The target is ACT domain-containing protein ACR from commelinids, possibly a single domain of it.

Target sequence: MISLPNIVDVDIATHIEIHDDGPERSLLLVETADRPGLLIDLVKIISDNSVTVQSGEFDTEGLLAKAKFHVSYRGKPLIKSLKDVIVNSLRYYLRRPTTEDASF

Starting nanobody, numbered sequentially along the chain: QVKLQESGGGLVQPGESLTLSCAVSVRSFSYYLLGWYRQAPGKQREMVASILGEGITSYLDSVKGRFTVSRDNTKNTVKLQMNSLKPEDTAIYYCNAQIRDDGEYYQYWGQGTQVTVSS

Structure prediction before any mutation:
């Protein structure tokens, strides 16, 4: 019996949560494999959906990045549908290298 | 062309403070991830602090609570306030700017400024 390699676990390590954090914002948590430009790209994806990043923290532990963003839409927490849009947009970006996503 | 110029380094005693400043000659300064890295003799360059936008920050664990990174988008400057300096903070400090532009990732470095904390 061969043991399972840790390489498989790296792809499964992406974790995205979003929930409300008081009456004026939501908290978005992202854990994923680190890569060049990750923070810039995460913030651009969020902002492209008209969501404001009020503040945040970005830290790395080994090969893993951990980001916390305080986000809002027009000064309010994100509604469910917008939360879903953000999570789906981030998951799409984080699961695919740019070159492998280069089909038309 | 992107130019980064650090200032504010020098020789200080343990427990003292310094403020590093970096002038960043770019258009669209607000889009850059700005930061400070350091390299001590015989060691690899390490990130000390970075800031994106108005308040998305990252800090090296050993400097949290002592160092504060900030940016001034009207003056195109990024600063590092270094309090409670220790001999192990002795290093050349480099200003760094990162951007993704037209799908490509770019990173730019200053020439560095020496910070020496006497033992």
């Amino acid at each position: 019996m061969i043991s399972l390699p840790n390489i498989v676990d790296v792809d499964i390590a992406t974790h995205i949560e979003i929930h409300d954090d008081g009456p004026e914002r939501s908290l978005l948590l992202v854990e994923t494999a680190d890569r060049p430009g990750l923070l810039i790209d995460l913030v651009k994806i969020i902002s492209d959906n008209s969501v404001t990043v009020q503040s945040g923290e970005f830290d790395t532990e080994g090969l893993l990045a951990k980001a916390k963003f305080h986000v809002s839409y027009r000064g309010k927490p994100l509604i469910k549908s917008l939360k879903d849009v953000i999570v789906n947009s981030l998951r799409y970006y984080l699961r695919r290298p740019t070159t492998e996503d280069a089909s038309f | 062309q992107v130019k980064l110029q650090e200032s504010g380094g020098g020789l200080v005693q343990p427990g003292e403070s310094l403020t590093l400043s970096c002038a960043v000659s770019v258009r669209s300064f607000s889009y850059y991830l700005l930061g400070w890295y350091r390299q001590a003799p015989g060691k690899q360059r390490e990130m000390v602090a970075s800031i994106l936008g108005e308040g998305i920050t990252s800090y090296l664990d050993s400097v949290k609570g002592r160092f504060t990174v900030s940016r001034d988008n009207t003056k195109n400057t990024v600063k590092l306030q270094m309090n409670s300096l220790k001999p192990e903070d002795t290093a050349i400090y480099y200003c760094n700017a990162q951007i993704r532009d037209d799908g490509e990732y770019y990173q730019y470095w200053g020439q560095g400024t020496q910070v020496t904390v006497s033992s």

All structures and effects on binding described here were computed, not measured.

The first round tried Tyr105Trp in the binder's CDR3, and predicted affinity was essentially unchanged. Tryptophan lay against the target's loop residues Pro36 and Gly37 just as tyrosine had, so the larger ring found no new partner. Tyrosine was retained.

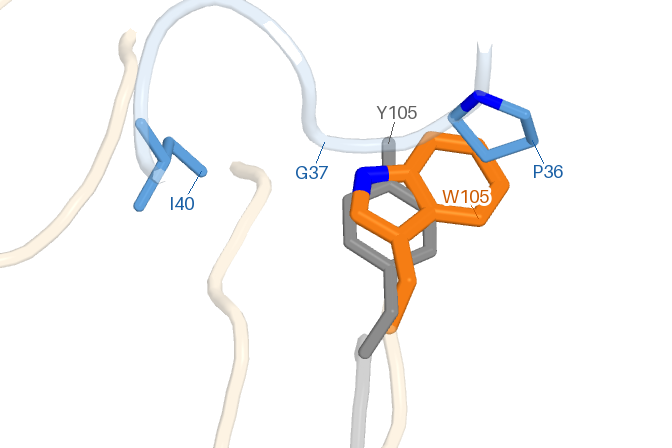
Tyr105Trp beside target Pro36, Gly37 and Ile40, with the old side chain in gray, the new one in orange and the target's residues in blue. Dashes in these pictures mark polar contacts in a single prediction; some don't hold up in repeat predictions, and the text doesn't count them.

Leu33Phe, in CDR1, brought a large predicted loss. Both side chains touched Leu39 and Ile40 on a target helix. The partners alone do not explain the loss, but a rigid ring may fit this hydrophobic spot less well than leucine.

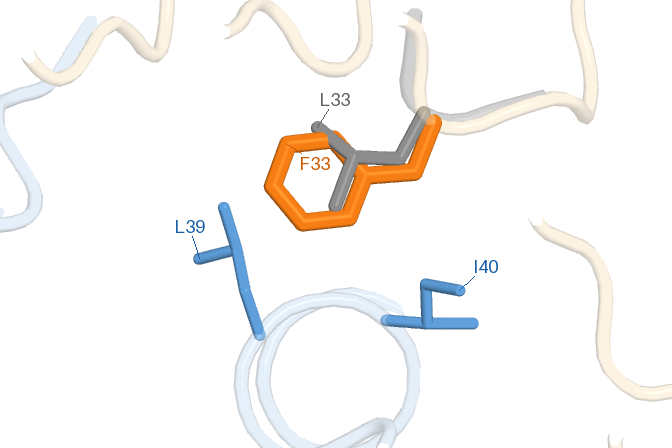
Leu33Phe with target Leu39 and Ile40.

With Leu52Gly/Tyr59His in CDR2, predicted binding was much weaker. Binder Leu52 had covered target Leu39 and Val43, whereas binder Tyr59 had only grazed target Asp59. The variant could not be placed reliably. Removing the leucine side chain is the likelier cause, though the mutations were not separated.

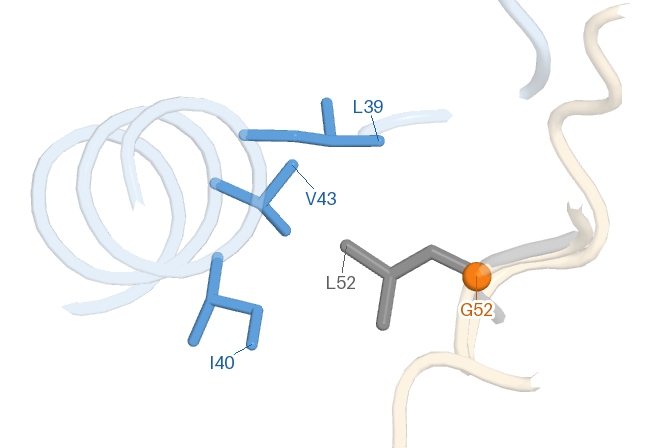
Leu52Gly, laid onto the earlier design's pose, with target Leu39, Ile40 and Val43.

Predicted affinity fell sharply with Ser58Arg in CDR2. Serine had hydrogen-bonded to the backbone of target Phe58. Arginine still touched that residue but bonded to target Thr60 instead. Binder Tyr105 also lost contact with target Pro36, and binder Asp61 came near the like-charged target Asp59, suggesting that the long side chain disturbed the wider fit.

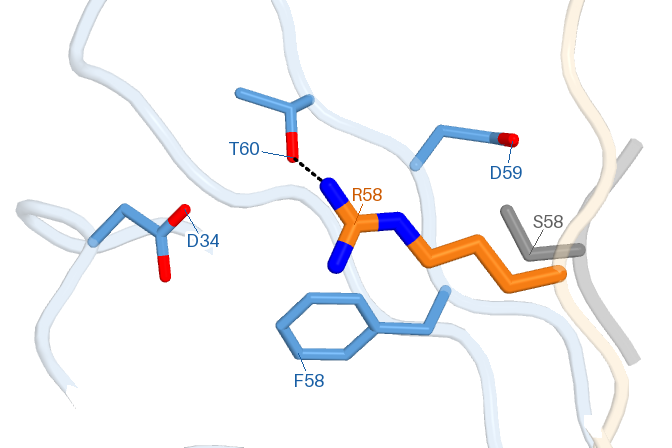
Ser58Arg with target Asp34, Phe58, Asp59 and Thr60.

Leu33Val came out far behind in the prediction. No dependable pose was found, so the new contacts are unknown. Valine is shorter and branches nearer the backbone, and may have been unable to reproduce leucine's fit against target Leu39 and Ile40.

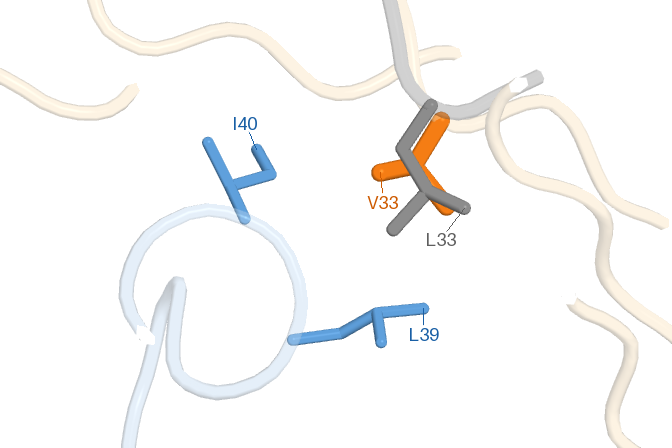
Leu33Val with target Leu39 and Ile40.

The next round, Tyr31Leu in CDR1, gave a predicted gain and became the best design so far. Neither residue touched the target consistently, so the contacts offer no explanation. An indirect effect on the shape of the loop is possible.

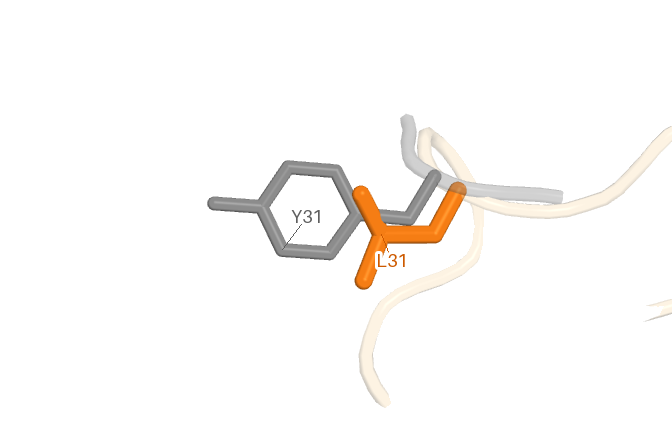
Tyr31Leu, with no target residue close enough to be drawn.

On that new background, Gln98Tyr in CDR3 had a strongly negative predicted effect. Glutamine had only brushed target Ile40, while tyrosine pressed against Ile40 and Gly37 and hydrogen-bonded to the Gly37 backbone. The added contacts do not account for a loss, although accommodating the ring may have carried a cost.

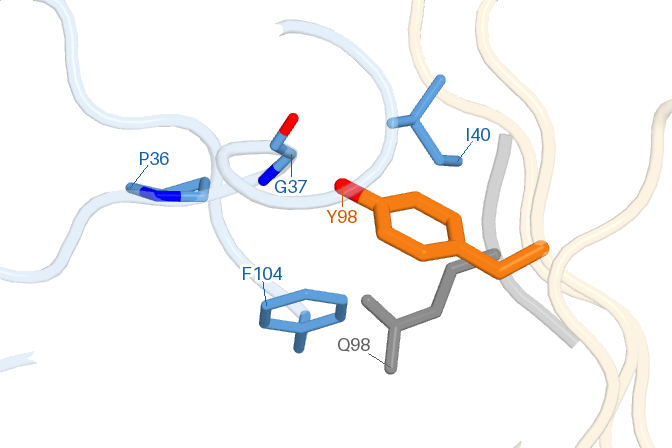
Gln98Tyr with target Pro36, Gly37, Ile40 and Phe104.

Leu33Tyr/Ile56Val weakened predicted binding greatly. Tyrosine kept the contacts with target Leu39 and Ile40. In CDR2, the smaller valine still reached target Leu39, Ser55 and Gly56 but gave up Val43, Val53 and Phe69. Either mutation could have contributed, though the ring at binder position 33 recalled the earlier phenylalanine.

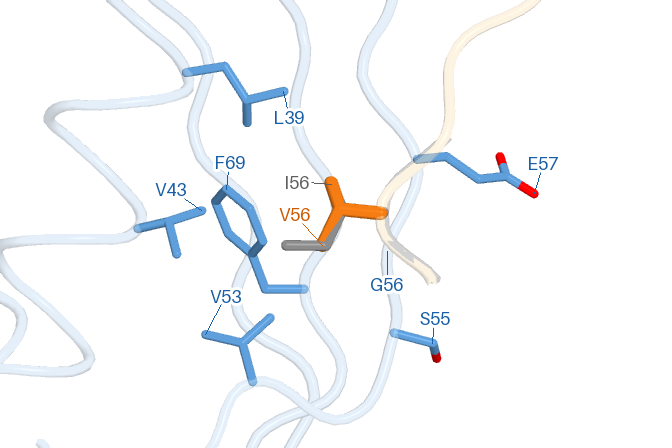
Ile56Val with target Leu39, Val43, Val53, Ser55, Gly56 and Phe69.

For Ser58Tyr/Tyr105Phe, predicted affinity fell. Phenylalanine preserved the packing on target Pro36 and Gly37. The new tyrosine lay against target Phe58 and Asp59 without serine's backbone hydrogen bond, and binder Asp61 again approached target Asp59. The resemblance to Ser58Arg casts suspicion on position 58, without isolating it.

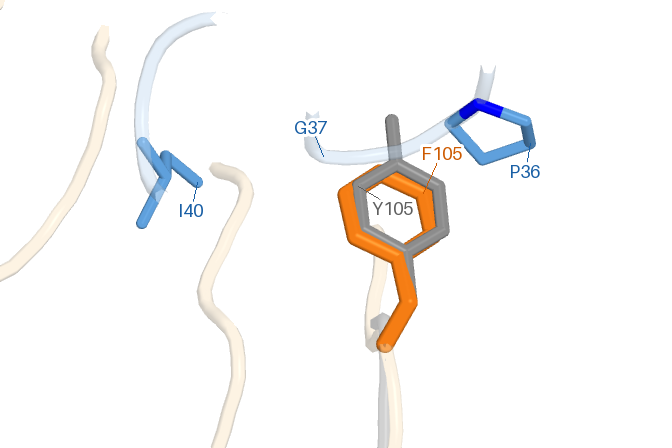
Tyr105Phe with target Pro36, Gly37 and Ile40.

Gly55Asn, in CDR2, came out ahead in the prediction and joined Leu31 in the best design so far. The backbone hydrogen bond to target Gly56 survived, and the new side chain rested on target Ser55, a contact that binder Ile56 gave up. Asparagine tolerates many turn conformations favored by glycine, so it plausibly added surface without upsetting the pairing with the target's strand.

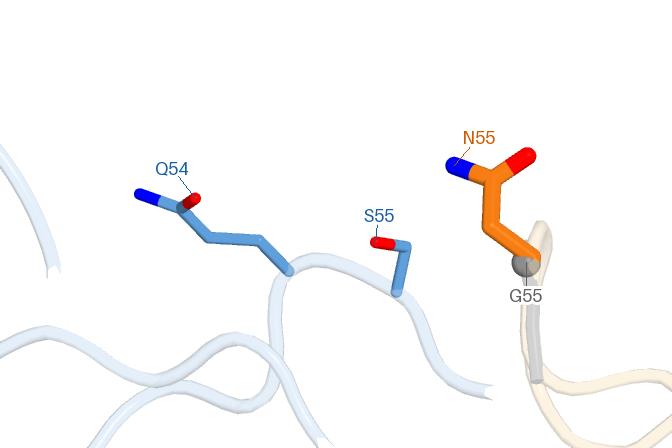
Gly55Asn with target Gln54 and Ser55.

A large predicted loss followed Leu33Met/Ser58Thr. Methionine still touched target Leu39 and Ile40, and threonine kept both the packing and the backbone hydrogen bond at target Phe58. The contacts therefore leave this result unexplained, and even these conservative mutations may have altered the fit in finer ways.

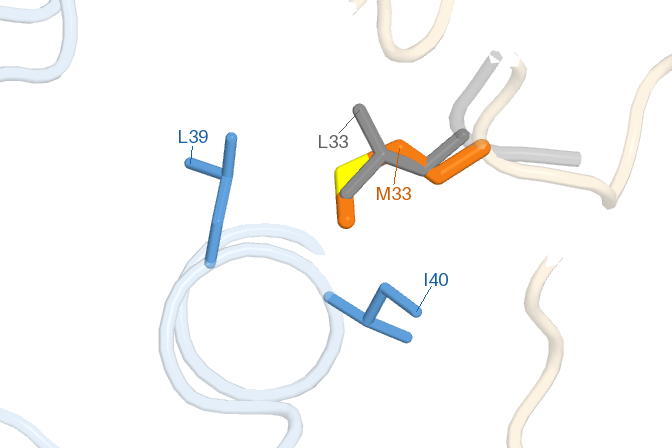
Leu33Met with target Leu39 and Ile40.

Ile56Val on its own left predicted binding about level, and the best design so far stood. Valine lost target Val43 and Val53, kept Leu39 and Gly56, and picked up Ser55. Isoleucine's extra reach thus seemed dispensable, which suggests that Leu33Tyr drove the earlier paired loss, albeit on a background without Asn55.

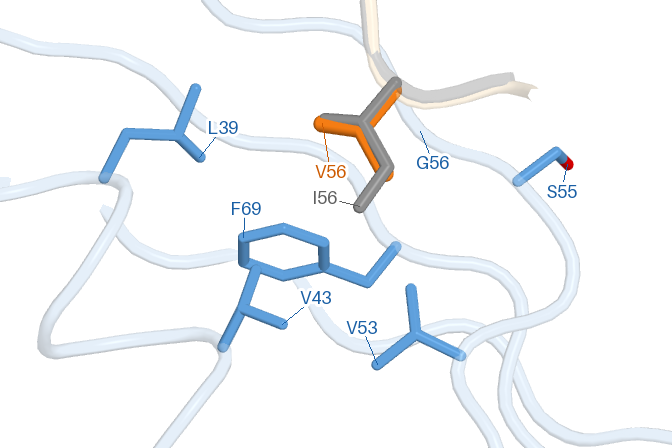
Ile56Val with target Leu39, Val43, Val53, Ser55, Gly56 and Phe69.

Predicted affinity rose with Ile56Val/Tyr105Leu, and both mutations entered the best design so far. Valine behaved as in the previous round, and leucine took over the packing on target Pro36 and Gly37. Since valine alone had been neutral, the gain probably came from leucine or from the combination. A smaller aliphatic side chain may sit more easily against this loop. Binder Asp61 also moved near target Asp59, so that like-charge approach did not rule out a gain.

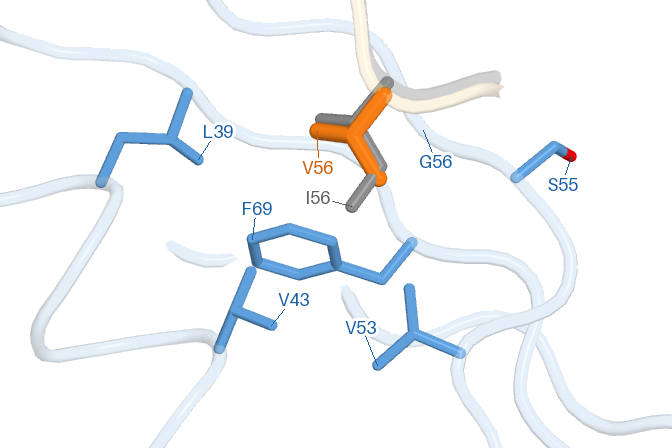
Ile56Val with target Leu39, Val43, Val53, Ser55, Gly56 and Phe69.

Leu33Phe, applied to the updated design, made predicted binding much weaker. Leucine by then touched only target Ile40. Phenylalanine reached Leu39 as well, and binder Asp61 drew away from target Asp59. Both changes look favorable and fail to explain the loss, again hinting that side-chain shape matters at this position.

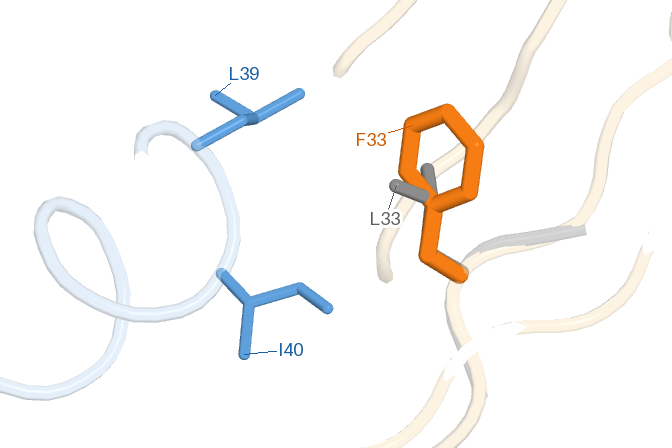
Leu33Phe with target Leu39 and Ile40.

The predicted effect of Asn55Glu/Ile99Phe was negative. In the best design so far, binder Asn55 also hydrogen-bonded to the backbone of target Gln54. Glutamate, whose charged side chain cannot donate such a bond, lost it while keeping the contacts with target Ser55 and Gly56. CDR3 position 99 only skimmed target Ile40 with either residue, so the missing bond is a plausible but unproven cause.

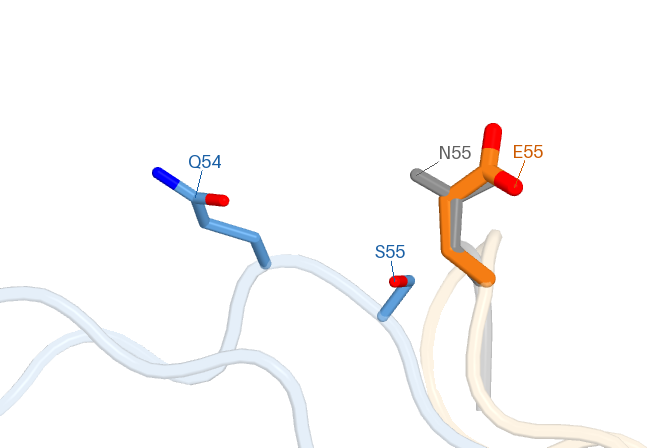
Asn55Glu with target Gln54 and Ser55.

Leu52Tyr/Thr57Ser, both in CDR2, finished far behind in the prediction. Tyrosine kept target Leu39 and Val43 and added Ile40, while serine preserved threonine's backbone hydrogen bonds to target Gly56 and Phe58. No contact disappeared to account for the result. The ring may have crowded the helix, or serine may have supported the strand conformation less well.

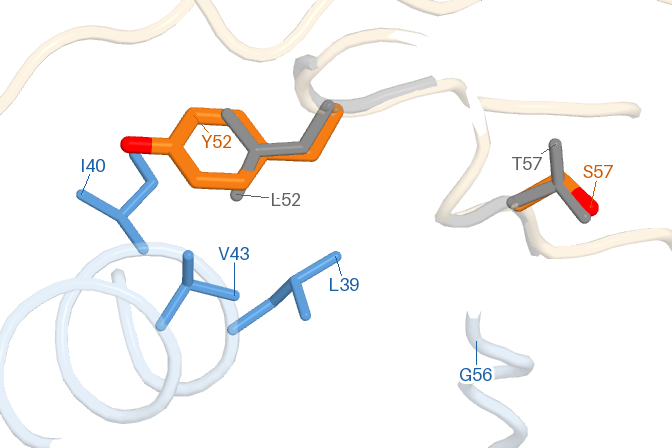
Leu52Tyr/Thr57Ser with target Leu39, Ile40, Val43 and Gly56.

With Leu33Asn/Ser58Leu, predicted affinity dropped steeply. The polar asparagine remained against hydrophobic target Ile40. The new leucine left target Phe58 for Leu39, Gly56 and Phe69, and the pose shifted. Binder Met47, Leu52 and Val56 gained contacts with target Phe58, Ile40 and Val53 respectively, but binder Asn55 lost its hold on target Gln54, Ser55 and Gly56. The new hydrophobic packing apparently could not compensate for the disrupted strand pairing.

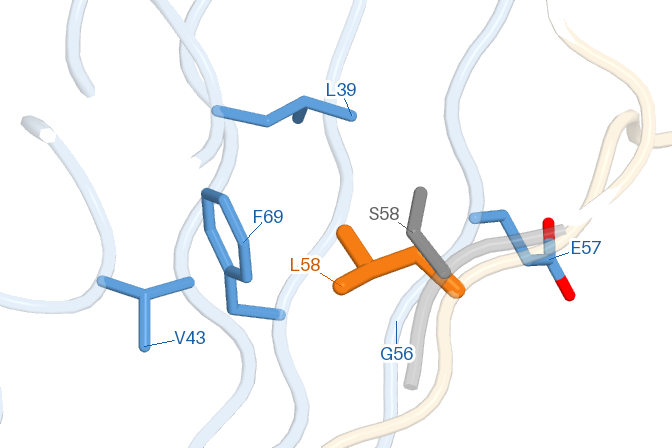
Ser58Leu, with the old binder laid onto the new pose, near target Leu39, Val43, Gly56, Glu57 and Phe69.

Ser58Thr/Arg100Lys produced a predicted loss. Threonine again preserved serine's contacts with target Phe58. In CDR3, lysine kept the salt bridge to target Asp41 and, like binder Leu52, gained contact with Ile40, but it lacked arginine's hydrogen bond to the target Pro36 backbone. Arginine's broad guanidinium group may be needed to serve both partners, although threonine could share the responsibility.

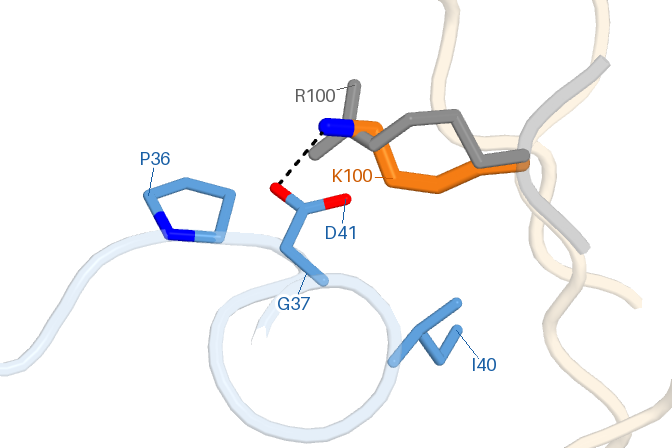
Arg100Lys with target Pro36, Gly37, Ile40 and Asp41.

The best design overall carried Tyr31Leu/Gly55Asn/Ile56Val/Tyr105Leu. Its predicted binding was much stronger than that of the starting nanobody, and its interface was modelled with confidence.

Final sequence: QVKLQESGGGLVQPGESLTLSCAVSVRSFSLYLLGWYRQAPGKQREMVASILGENVTSYLDSVKGRFTVSRDNTKNTVKLQMNSLKPEDTAIYYCNAQIRDDGELYQYWGQGTQVTVSS

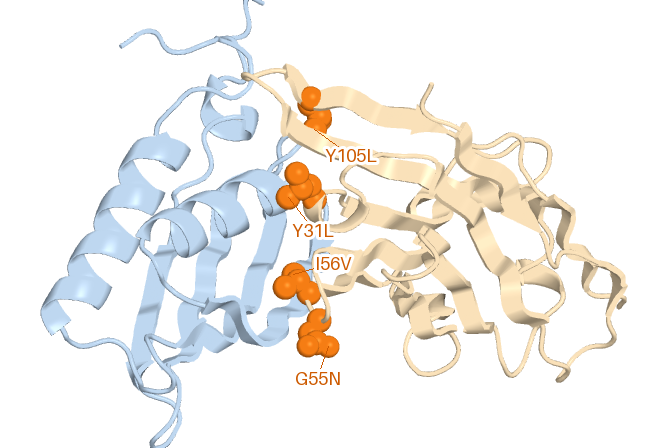
The final complex, with the target in pale blue, the binder in pale orange and the side chains that differ from the start as orange spheres.

For this target, the predictions favor a CDR2 that pairs with the strand from Gln54 to Phe58. Binder positions 55 and 57 supply the backbone pairing, asparagine at 55 adds a bond to target Gln54, and a small serine at 58 bonds to the target Phe58 backbone. Beside that strand, the target's helix residues Leu39, Ile40 and Val43 are best met by aliphatic side chains: leucine at binder positions 33 and 52, and valine or isoleucine at 56. Binder Arg100 and framework Lys64 form salt bridges with target Asp41 and Asp59 respectively. Leucine is favored at binder position 105, over target Pro36 and Gly37, at least alongside Val56, and also at 31 for reasons the contacts do not reveal.

The predictions argue against replacing binder Leu33, placing bulky residues at 58 or putting tyrosine at 98. Replacements of binder Leu52, Asn55, Thr57 and Arg100 also fared poorly, though each was tested only alongside another mutation. Extra contacts were an unreliable guide, since several variants touched more of the target and still lost predicted affinity.